Interviewer: A lone lysine projects from a helix in an otherwise hydrophobic, polar and acidic site on our target, an ABM domain-containing protein. The binder is an antibody Fv, numbered sequentially along each chain.

The target sequence is: MILIVVKFPIKPEYADEWPELSREFTEATRAEPGNKWFDWSRSIEDPNTYVLVEAFDDDAAEAHVTAPHFKQAQQELPKYLQRTPDVINTTVDGDSWSELGEFRVD

The starting design is: VH: EVQLQQSGPELVKPGASVKISCKASGYDDNFYVMHWVKQSHGKSLEWVGYTFSLGGLTGYNQKFKSKATLTLDNSSRTAYMELRSLTSEDSAVYYCVRQSLRADEDGLFYWGQGTTLTVSS VL: DIKMTQSPSSMYASLGERVTITCKASQGDPEGSSWFQQKPGKSPKTLIYRLSTLKDGVPSRFSGSGSGQDYSLTISSLEYEDMGIYYCLQLSGFRVTFGAGTKLELK

Folding the sequences together gives this model.
């Protein structure tokens, strides 16, 4: 699977609104047949930063970046950002989360 | 503006393999598509295939699937095309071509300078 | 796969003349069409992308248009520097198909 992690630095005046501002992009991406997950988290260390963890099937990258909702997000979302987001991506063997047994909960 | 620098001319013998490189510089998006295009003297352009930086996805023109291998090194922003079992029919100018995925330039192509391949005994 | 039929294969035109070159695609989105120019010994140069969007720095005498699967490149008033070979292309996702080219020569 393809794993992508993105740090979105949101302008302070929009940081609390970011879940609503990104909602259409999020919902449309989750509806893609090749999307495995598309999960937002707010950084504890910097509350103006949201971290996006997304995963796709190995052959789904073209459909994602050519989708109308991706193009729309490219045009609409940057005005809410302090700066260009940071991204790391990789290909990972497997297709699901595994349990962290060192932190087992009964 | 994105600039594409291809490796220099190649003179090779029939039956050999060759690997042509294309390095991108300038303003680069993290997600990019690199195409390869063959132009024989007096002939139209032929699309060979692409590499995509996300997931290492590749696609080929069926005509070139047994001839070419396309790879991408994301850390160096360098695309490669290997041509194998060379014959005189493989003599051509080969271009790398970057397809923009930016919303303001969606579908805009940036062309490399070309690499001349001559296959001669 | 998409087939591109470009016409004419060659033409002569006079300075100041309006020139039109056409392509027909077998399928695909009209917004995936582009036009580029190649002069002898040079790399291709994009003129028009996304059917009708003029690339920055390309003279305004160039325009692109289309309807259905038919696309046109128009030069409103031919100049000496416009001599060369013109190609159409169709882009569908990451797949590319080229037209056969049109050689434009001064009359």
């Amino acid at each position: 699977m393809i794993l992508i992690v993105v740090k979105f630095p949101i302008k302070p005046e929009y940081a609390d609104e970011w879940p609503e501002l990104s909602r259409e992009f999020t919902e449309a991406t989750r509806a893609e047949p090749g999307n495995k997950w598309f999960d937002w988290s707010r950084s504890i260390e910097d509350p103006n930063t949201y971290v996006l963890v997304e995963a796709f099937d190995d052959d789904a990258a073209e459909a994602h970046v050519t989708a109308p909702h991706f193009k729309q997000a490219q045009q609409e979302l940057p005005k809410y950002l302090q700066r260009t987001p940071d991204v790391i991506n990789t290909t990972v063997d497997g297709d699901s989360w595994s349990e962290l047994g060192e932190f087992r909960v009964d | 503006e994105v600039q594409l620098q291809q490796s220099g001319p190649e003179l090779v013998k029939p039956g050999a393999s060759v690997k042509i490189s294309c390095k991108a510089s300038g303003y680069d998006d993290n997600f990019y598509v690199m195409h390869w295009v063959k132009q024989s003297h007096g002939k139209s352009l032929e699309w060979v295939g692409y590499t995509f930086s996300l997931g290492g996805l590749t696609g080929y023109n069926q005509k070139f699937k047994s001839k070419a291998t396309l790879t991408l090194d994301n850390s160096s922003r360098t695309a490669y095309m290997e041509l194998r079992s060379l014959t005189s029919e493989d003599s051509a100018v080969y271009y790398c071509v970057r397809q923009s995925l930016r919303a303001d330039e969606d579908g805009l192509f940036y062309w490399g300078q070309g690499t001349t391949l001559t296959v001669s005994s | 796969d998409i087939k591109m039929t470009q016409s004419p294969s060659s033409m002569y035109a006079s300075l100041g003349e309006r020139v039109t070159i056409t392509c027909k695609a077998s399928q695909g989105d009209p917004e995936g069409s582009s036009w580029f120019q190649q002069k002898p010994g040079k790399s291709p140069k994009t003129l028009i992308y996304r059917l009708s969007t003029l690339k920055d720095g390309v003279p305004s005498r160039f325009s692109g248009s289309g309807s259905g699967q038919d696309y046109s490149l128009t030069i409103s008033s031919l100049e000496y520097e416009d001599m060369g070979i013109y190609y159409c292309l169709q882009l569908s996702g990451f797949r590319v198909t080229f037209g056969a080219g049109t050689k434009l020569e001064l009359k």

How do they meet?

Designer: All structures and binding outcomes here are computed, not measured. Heavy-chain D106 forms a salt bridge with that lysine, target K71, while heavy-chain L101 and A103 make backbone hydrogen bonds to target Q74. Heavy-chain F52 and light-chain F94 cover the helix around target V65, and heavy-chain L54 and N30 reach the target's strands.

Interviewer: What does heavy-chain F52L+L57S do in CDR-H2?

Designer: It is predicted to be helpful and becomes the baseline. Leucine at 52 keeps the phenylalanine's packing on target A61 and V65 and adds E62, which the old leucine at 57 only grazed. Heavy-chain F31 and L54 also gain target V65, although backbone hydrogen bonds from heavy-chain L101 and light-chain F94 are lost. A smaller hydrophobe may fit the helix better, but either replacement could be responsible.

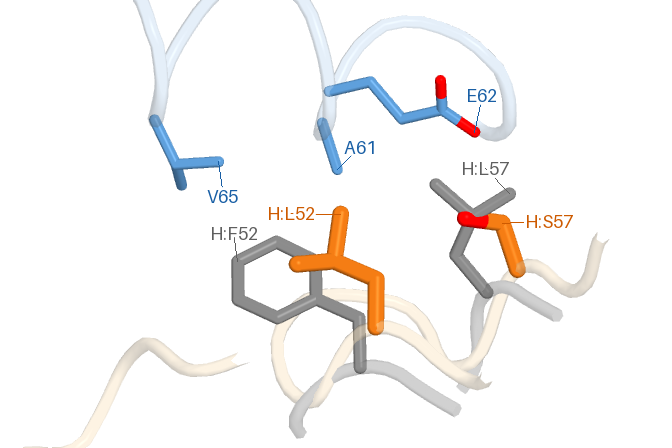
Heavy-chain F52L+L57S beside target A61, E62 and V65, with old side chains gray, new ones orange and target residues blue. Each close-up shows one of several predicted models, with close polar atoms joined by dashes; the discussion ignores those that don't recur across predictions.

Interviewer: And light-chain G93K, in CDR-L3?

Designer: Computed binding goes up, so the lysine stays. Neither residue contacts the target consistently, and heavy-chain D106 loses its packing on target K71, so the contacts don't explain the gain.

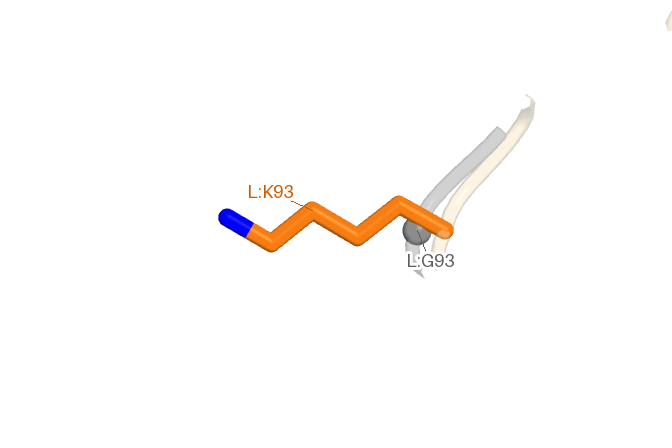
Light-chain G93K, with no target residue near enough to draw.

Interviewer: What about heavy-chain L54Y?

Designer: The calculation strongly disfavors it. This CDR-H2 leucine sits between strands and helix, against target I2, I4, A61, V65 and N89. With tyrosine, the antibody has no reliable placement. I infer that this largely hydrophobic recess cannot take a longer, rigid ring with a polar tip.

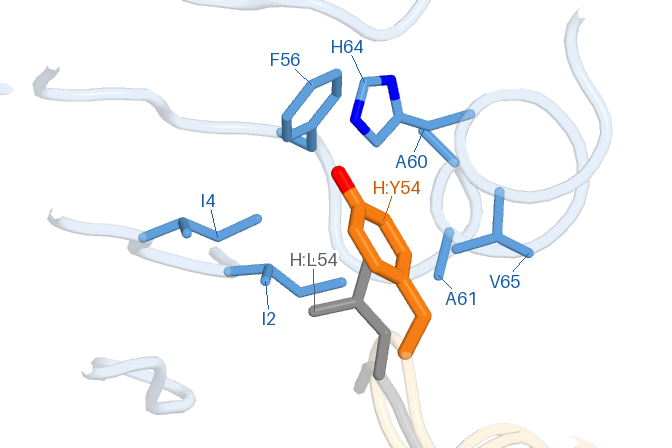
Heavy-chain L54Y laid onto the baseline pose, with target I2, I4, F56, A60, A61, H64 and V65.

Interviewer: How does heavy-chain S57W fare?

Designer: It is predicted to be very harmful. The serine only brushes target E62, and with tryptophan the binding pose becomes uncertain. Both leucine and serine allow a complex, so this CDR-H2 position may have some room, but too little for an indole.

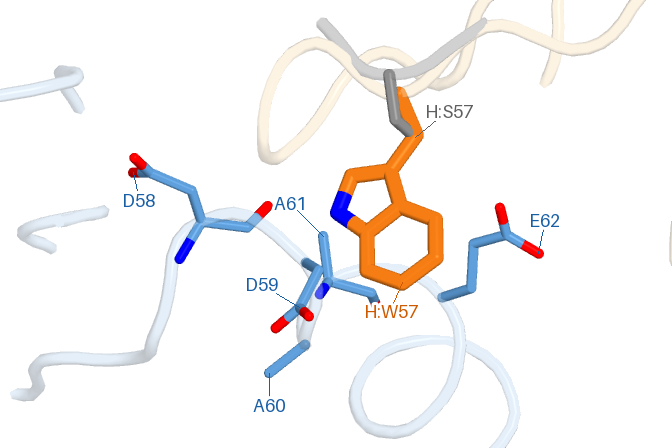
Heavy-chain S57W laid onto the baseline pose, with target D58, D59, A60, A61 and E62.

Interviewer: What happens with heavy-chain F31A+L54S?

Designer: Computed binding goes down sharply, and no trustworthy complex emerges. In the baseline, F31 in CDR-H1 rests on target V65 and F70, while heavy-chain L54 fills the recess. Shrinking both probably removes too much buried hydrophobic surface, though their shares can't be separated.

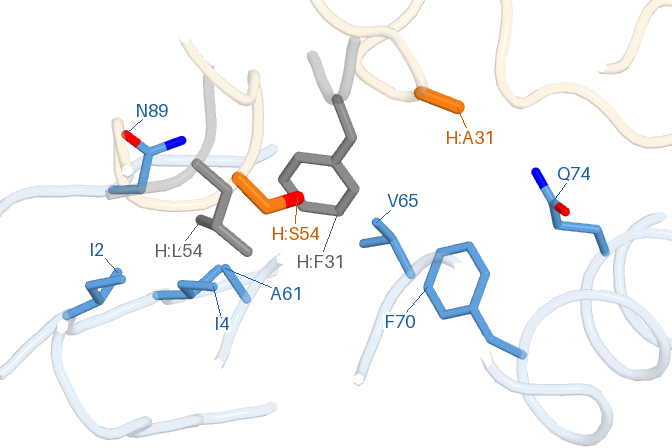
Heavy-chain F31A+L54S with target I2, I4, A61, V65, F70, Q74 and N89.

Interviewer: And heavy-chain F31W+L101Y?

Designer: This variant is heavily disfavored by the calculation. The original phenylalanine and the CDR-H3 leucine both lean on target V65, and with the larger pair the model cannot settle on a pose. Either ring might crowd the helix.

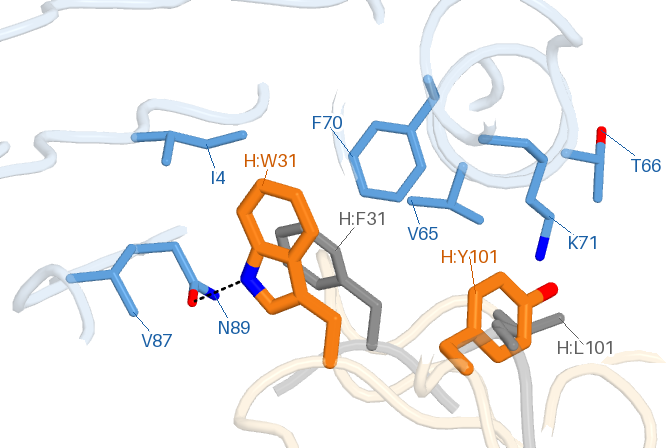
Heavy-chain F31W+L101Y with target I4, V65, T66, F70, K71, V87 and N89.

Interviewer: What comes of heavy-chain D106Y + light-chain F94L?

Designer: The calculation favors the pair, making it the new baseline. Tyrosine in CDR-H3 gives up the salt bridge and lies against target K71, while light-chain E31 now pairs with that charge. A lysine can accommodate both, with a ring along its hydrocarbon stem and a carboxylate at its tip. Light-chain L94 keeps the phenylalanine's contacts with target E62 and T66. Heavy-chain N30 and L101 gain hydrogen bonds to target N89 and Q74 respectively, though some helix packing goes. Neither replacement can be credited alone.

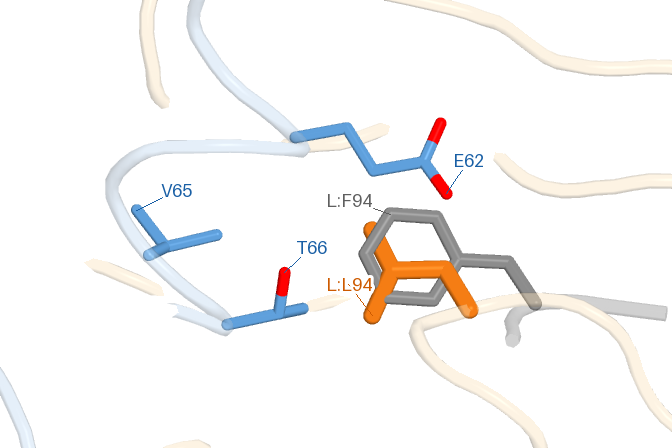
Light-chain F94L with target E62, V65 and T66.

Interviewer: How about heavy-chain G55T + light-chain K93Y?

Designer: Computed binding falls a long way. In CDR-H2, threonine presses on target I2, which glycine hardly reached, and the light-chain tyrosine trades the lysine's contact with target T66 for E62 and A63. Meanwhile heavy-chain N30 loses target V87 and N89, and heavy-chain L52 loses target A61. The new contacts may come at the price of shifting the antibody off better ones.

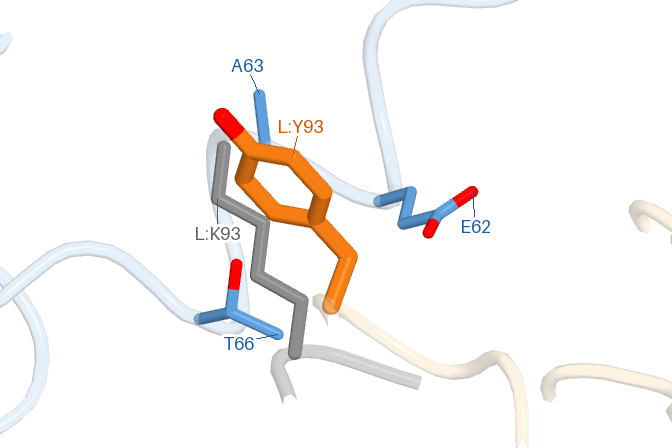
Light-chain K93Y with target E62, A63 and T66.

Interviewer: What does heavy-chain Y106D+G107M do?

Designer: It is predicted to be harmful. Aspartate regains its salt bridge with target K71, but light-chain E31 loses its own, and heavy-chain A103 comes off that lysine. Heavy-chain position 107 has no lasting contact as glycine or methionine. The acids may compete for one charge, or the loop may need glycine's flexibility.

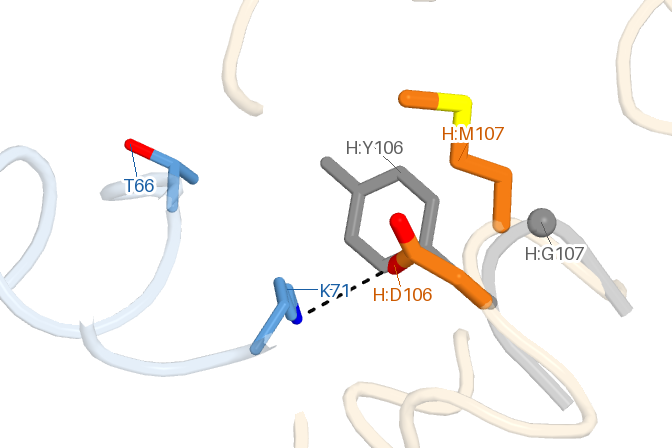
Heavy-chain Y106D+G107M with target T66 and K71.

Interviewer: And heavy-chain Y50G+L52G?

Designer: That is strongly disfavored by the calculation, which finds no dependable binding mode. The tyrosine hydrogen-bonds to target E62, and the leucine covers target A61 and V65. Glycines remove both side chains and may loosen CDR-H2 as well.

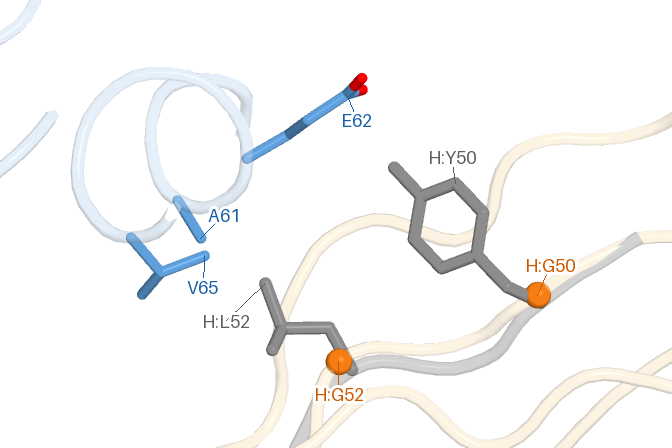
Heavy-chain Y50G+L52G laid onto the baseline pose, with target A61, E62 and V65.

Interviewer: What about light-chain E31D+K93G?

Designer: Computed binding goes down. In CDR-L1, aspartate is one methylene shorter than glutamate, and the salt bridge to target K71 fades to a marginal contact. Glycine likewise gives up most of the lysine's contact with target T66. Lost reach could explain both, and glycine was already the less favored residue when light-chain position 93 changed alone.

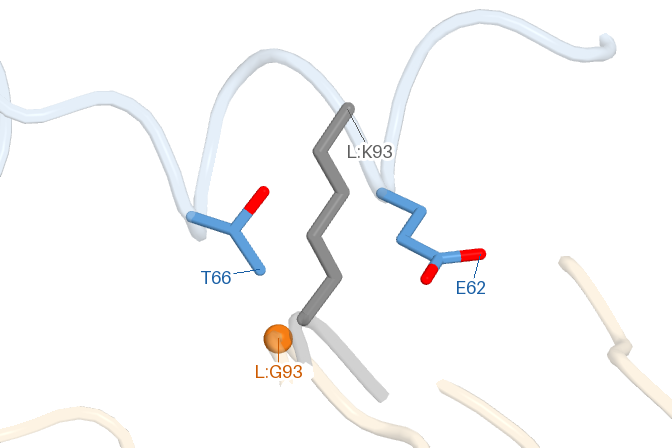
Light-chain K93G with target E62 and T66.

Interviewer: How does heavy-chain N30A fare?

Designer: It is predicted to be harmless but brings no gain, so the baseline stands. Alanine loses the hydrogen bond to target N89 and most of the packing on target V87. Those CDR-H1 contacts seem dispensable, perhaps because water makes a similarly good hydrogen-bond partner.

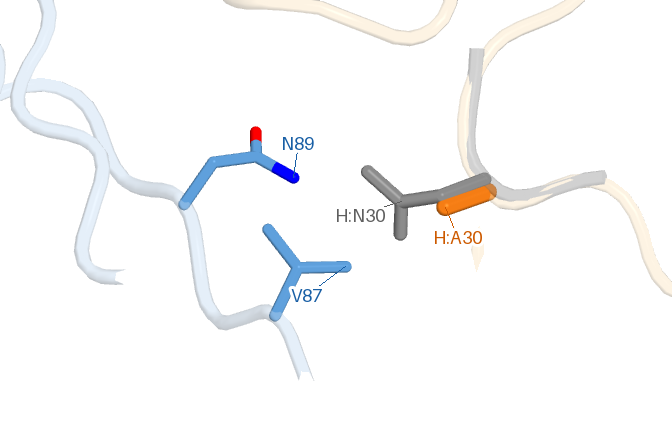
Heavy-chain N30A with target V87 and N89.

Interviewer: What happens with heavy-chain L52P+L101H?

Designer: Computed binding drops steeply, and the pose is no longer credible. Both leucines lie against target V65. Proline could distort CDR-H2, and the more polar histidine may be a poor partner for valine, but this variant can't distinguish the two effects.

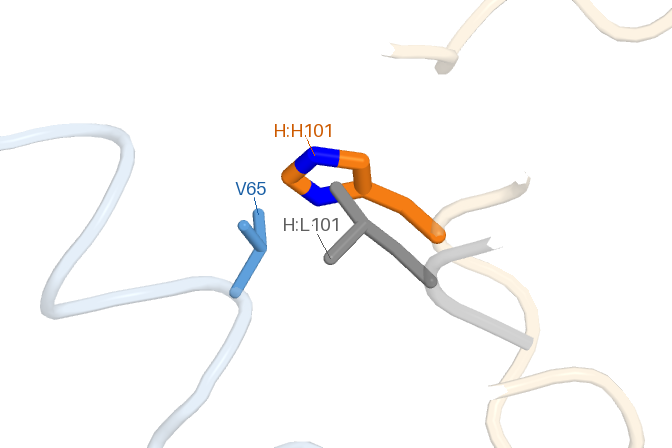
Heavy-chain L101H with target V65.

Interviewer: And heavy-chain N30I+Y106W?

Designer: This pair is predicted to be helpful and is carried forward. Tryptophan keeps the tyrosine's contact with target K71 and extends to T66. Isoleucine only skims target V87 and N89, and heavy-chain F31 moves onto them from target F70. Heavy-chain A103 loses its packing on target Q74 and Q75. The broader ring, the relocated phenylalanine or both could account for the gain.

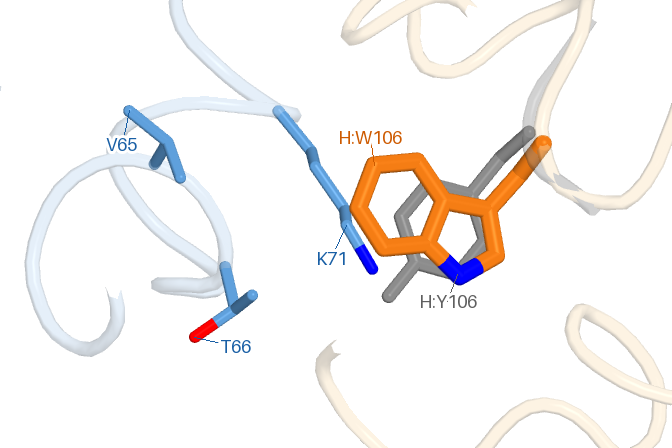
Heavy-chain Y106W with target V65, T66 and K71.

Interviewer: What of heavy-chain L101P + light-chain K93R?

Designer: The calculation disfavors it by a wide margin. Arginine keeps the lysine's contact with target T66, but proline loses the leucine's packing on target V65 and its backbone hydrogen bond to target Q74. Heavy-chain F31 also leaves the strand. Proline, which restricts the backbone and lacks an amide hydrogen, is the likelier cause, though it isn't isolated.

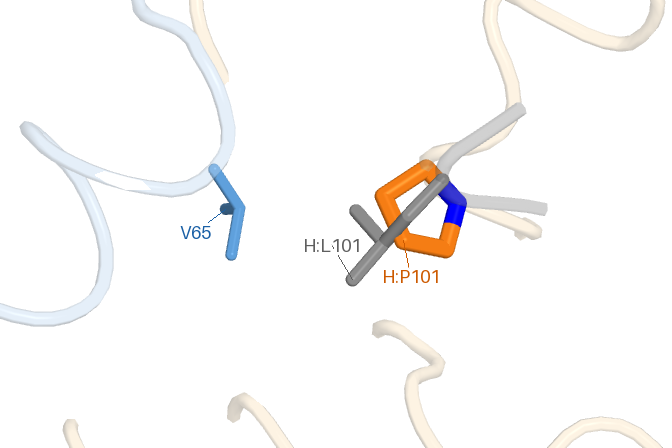
Heavy-chain L101P with target V65.

Interviewer: How about heavy-chain I30T + light-chain L94A?

Designer: It is predicted to be harmful. Threonine sits more firmly on target V87 than isoleucine does, while heavy-chain F31 shifts from the strand back to target V65 and F70. Alanine gains a backbone hydrogen bond to target E62 but loses T66. The lost packing may outweigh that bond.

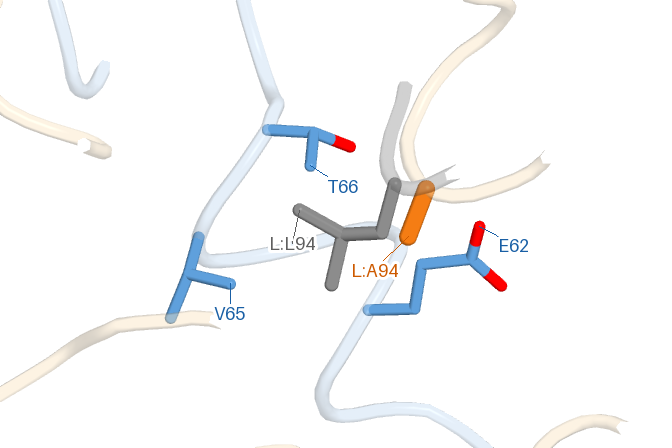
Light-chain L94A with target E62, V65 and T66.

Interviewer: Which design comes out best overall?

Designer: The one carrying heavy-chain N30I+F52L+L57S+D106W and light-chain G93K+F94L. Its computed binding is far better than the starting design's, and its interface is predicted with confidence.

Its sequence is: VH: EVQLQQSGPELVKPGASVKISCKASGYDDIFYVMHWVKQSHGKSLEWVGYTLSLGGSTGYNQKFKSKATLTLDNSSRTAYMELRSLTSEDSAVYYCVRQSLRADEWGLFYWGQGTTLTVSS VL: DIKMTQSPSSMYASLGERVTITCKASQGDPEGSSWFQQKPGKSPKTLIYRLSTLKDGVPSRFSGSGSGQDYSLTISSLEYEDMGIYYCLQLSKLRVTFGAGTKLELK

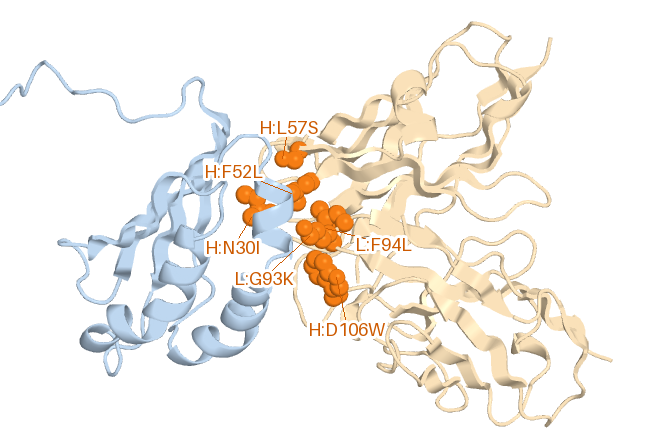
The whole final complex, with the target pale blue, the binder pale orange and side chains that differ from the start as orange spheres.

Interviewer: So what does this target want from a binder?

Designer: The predictions favor a core of medium-sized hydrophobes: heavy-chain L54 in the recess by target I2, I4, A61 and N89, and heavy-chain L52 and L101 against target V65. Beside them, heavy-chain F31 covers target V87 and N89.

At target K71, they favor a broad aromatic at heavy-chain 106, with the charge met by glutamate at light-chain 31. Light-chain K93 and L94 cover target T66, heavy-chain Y50 hydrogen-bonds to target E62, and heavy-chain L101 and A103 make backbone hydrogen bonds to target Q74. Heavy-chain position 30 appears tolerant.

They argue against tyrosine at heavy-chain 54 and tryptophan at heavy-chain 57. On the less direct evidence of paired replacements, they also disfavor stripping or enlarging the core side chains, putting proline at heavy-chain 52 or 101, and shortening the light-chain residues that reach target K71 and T66.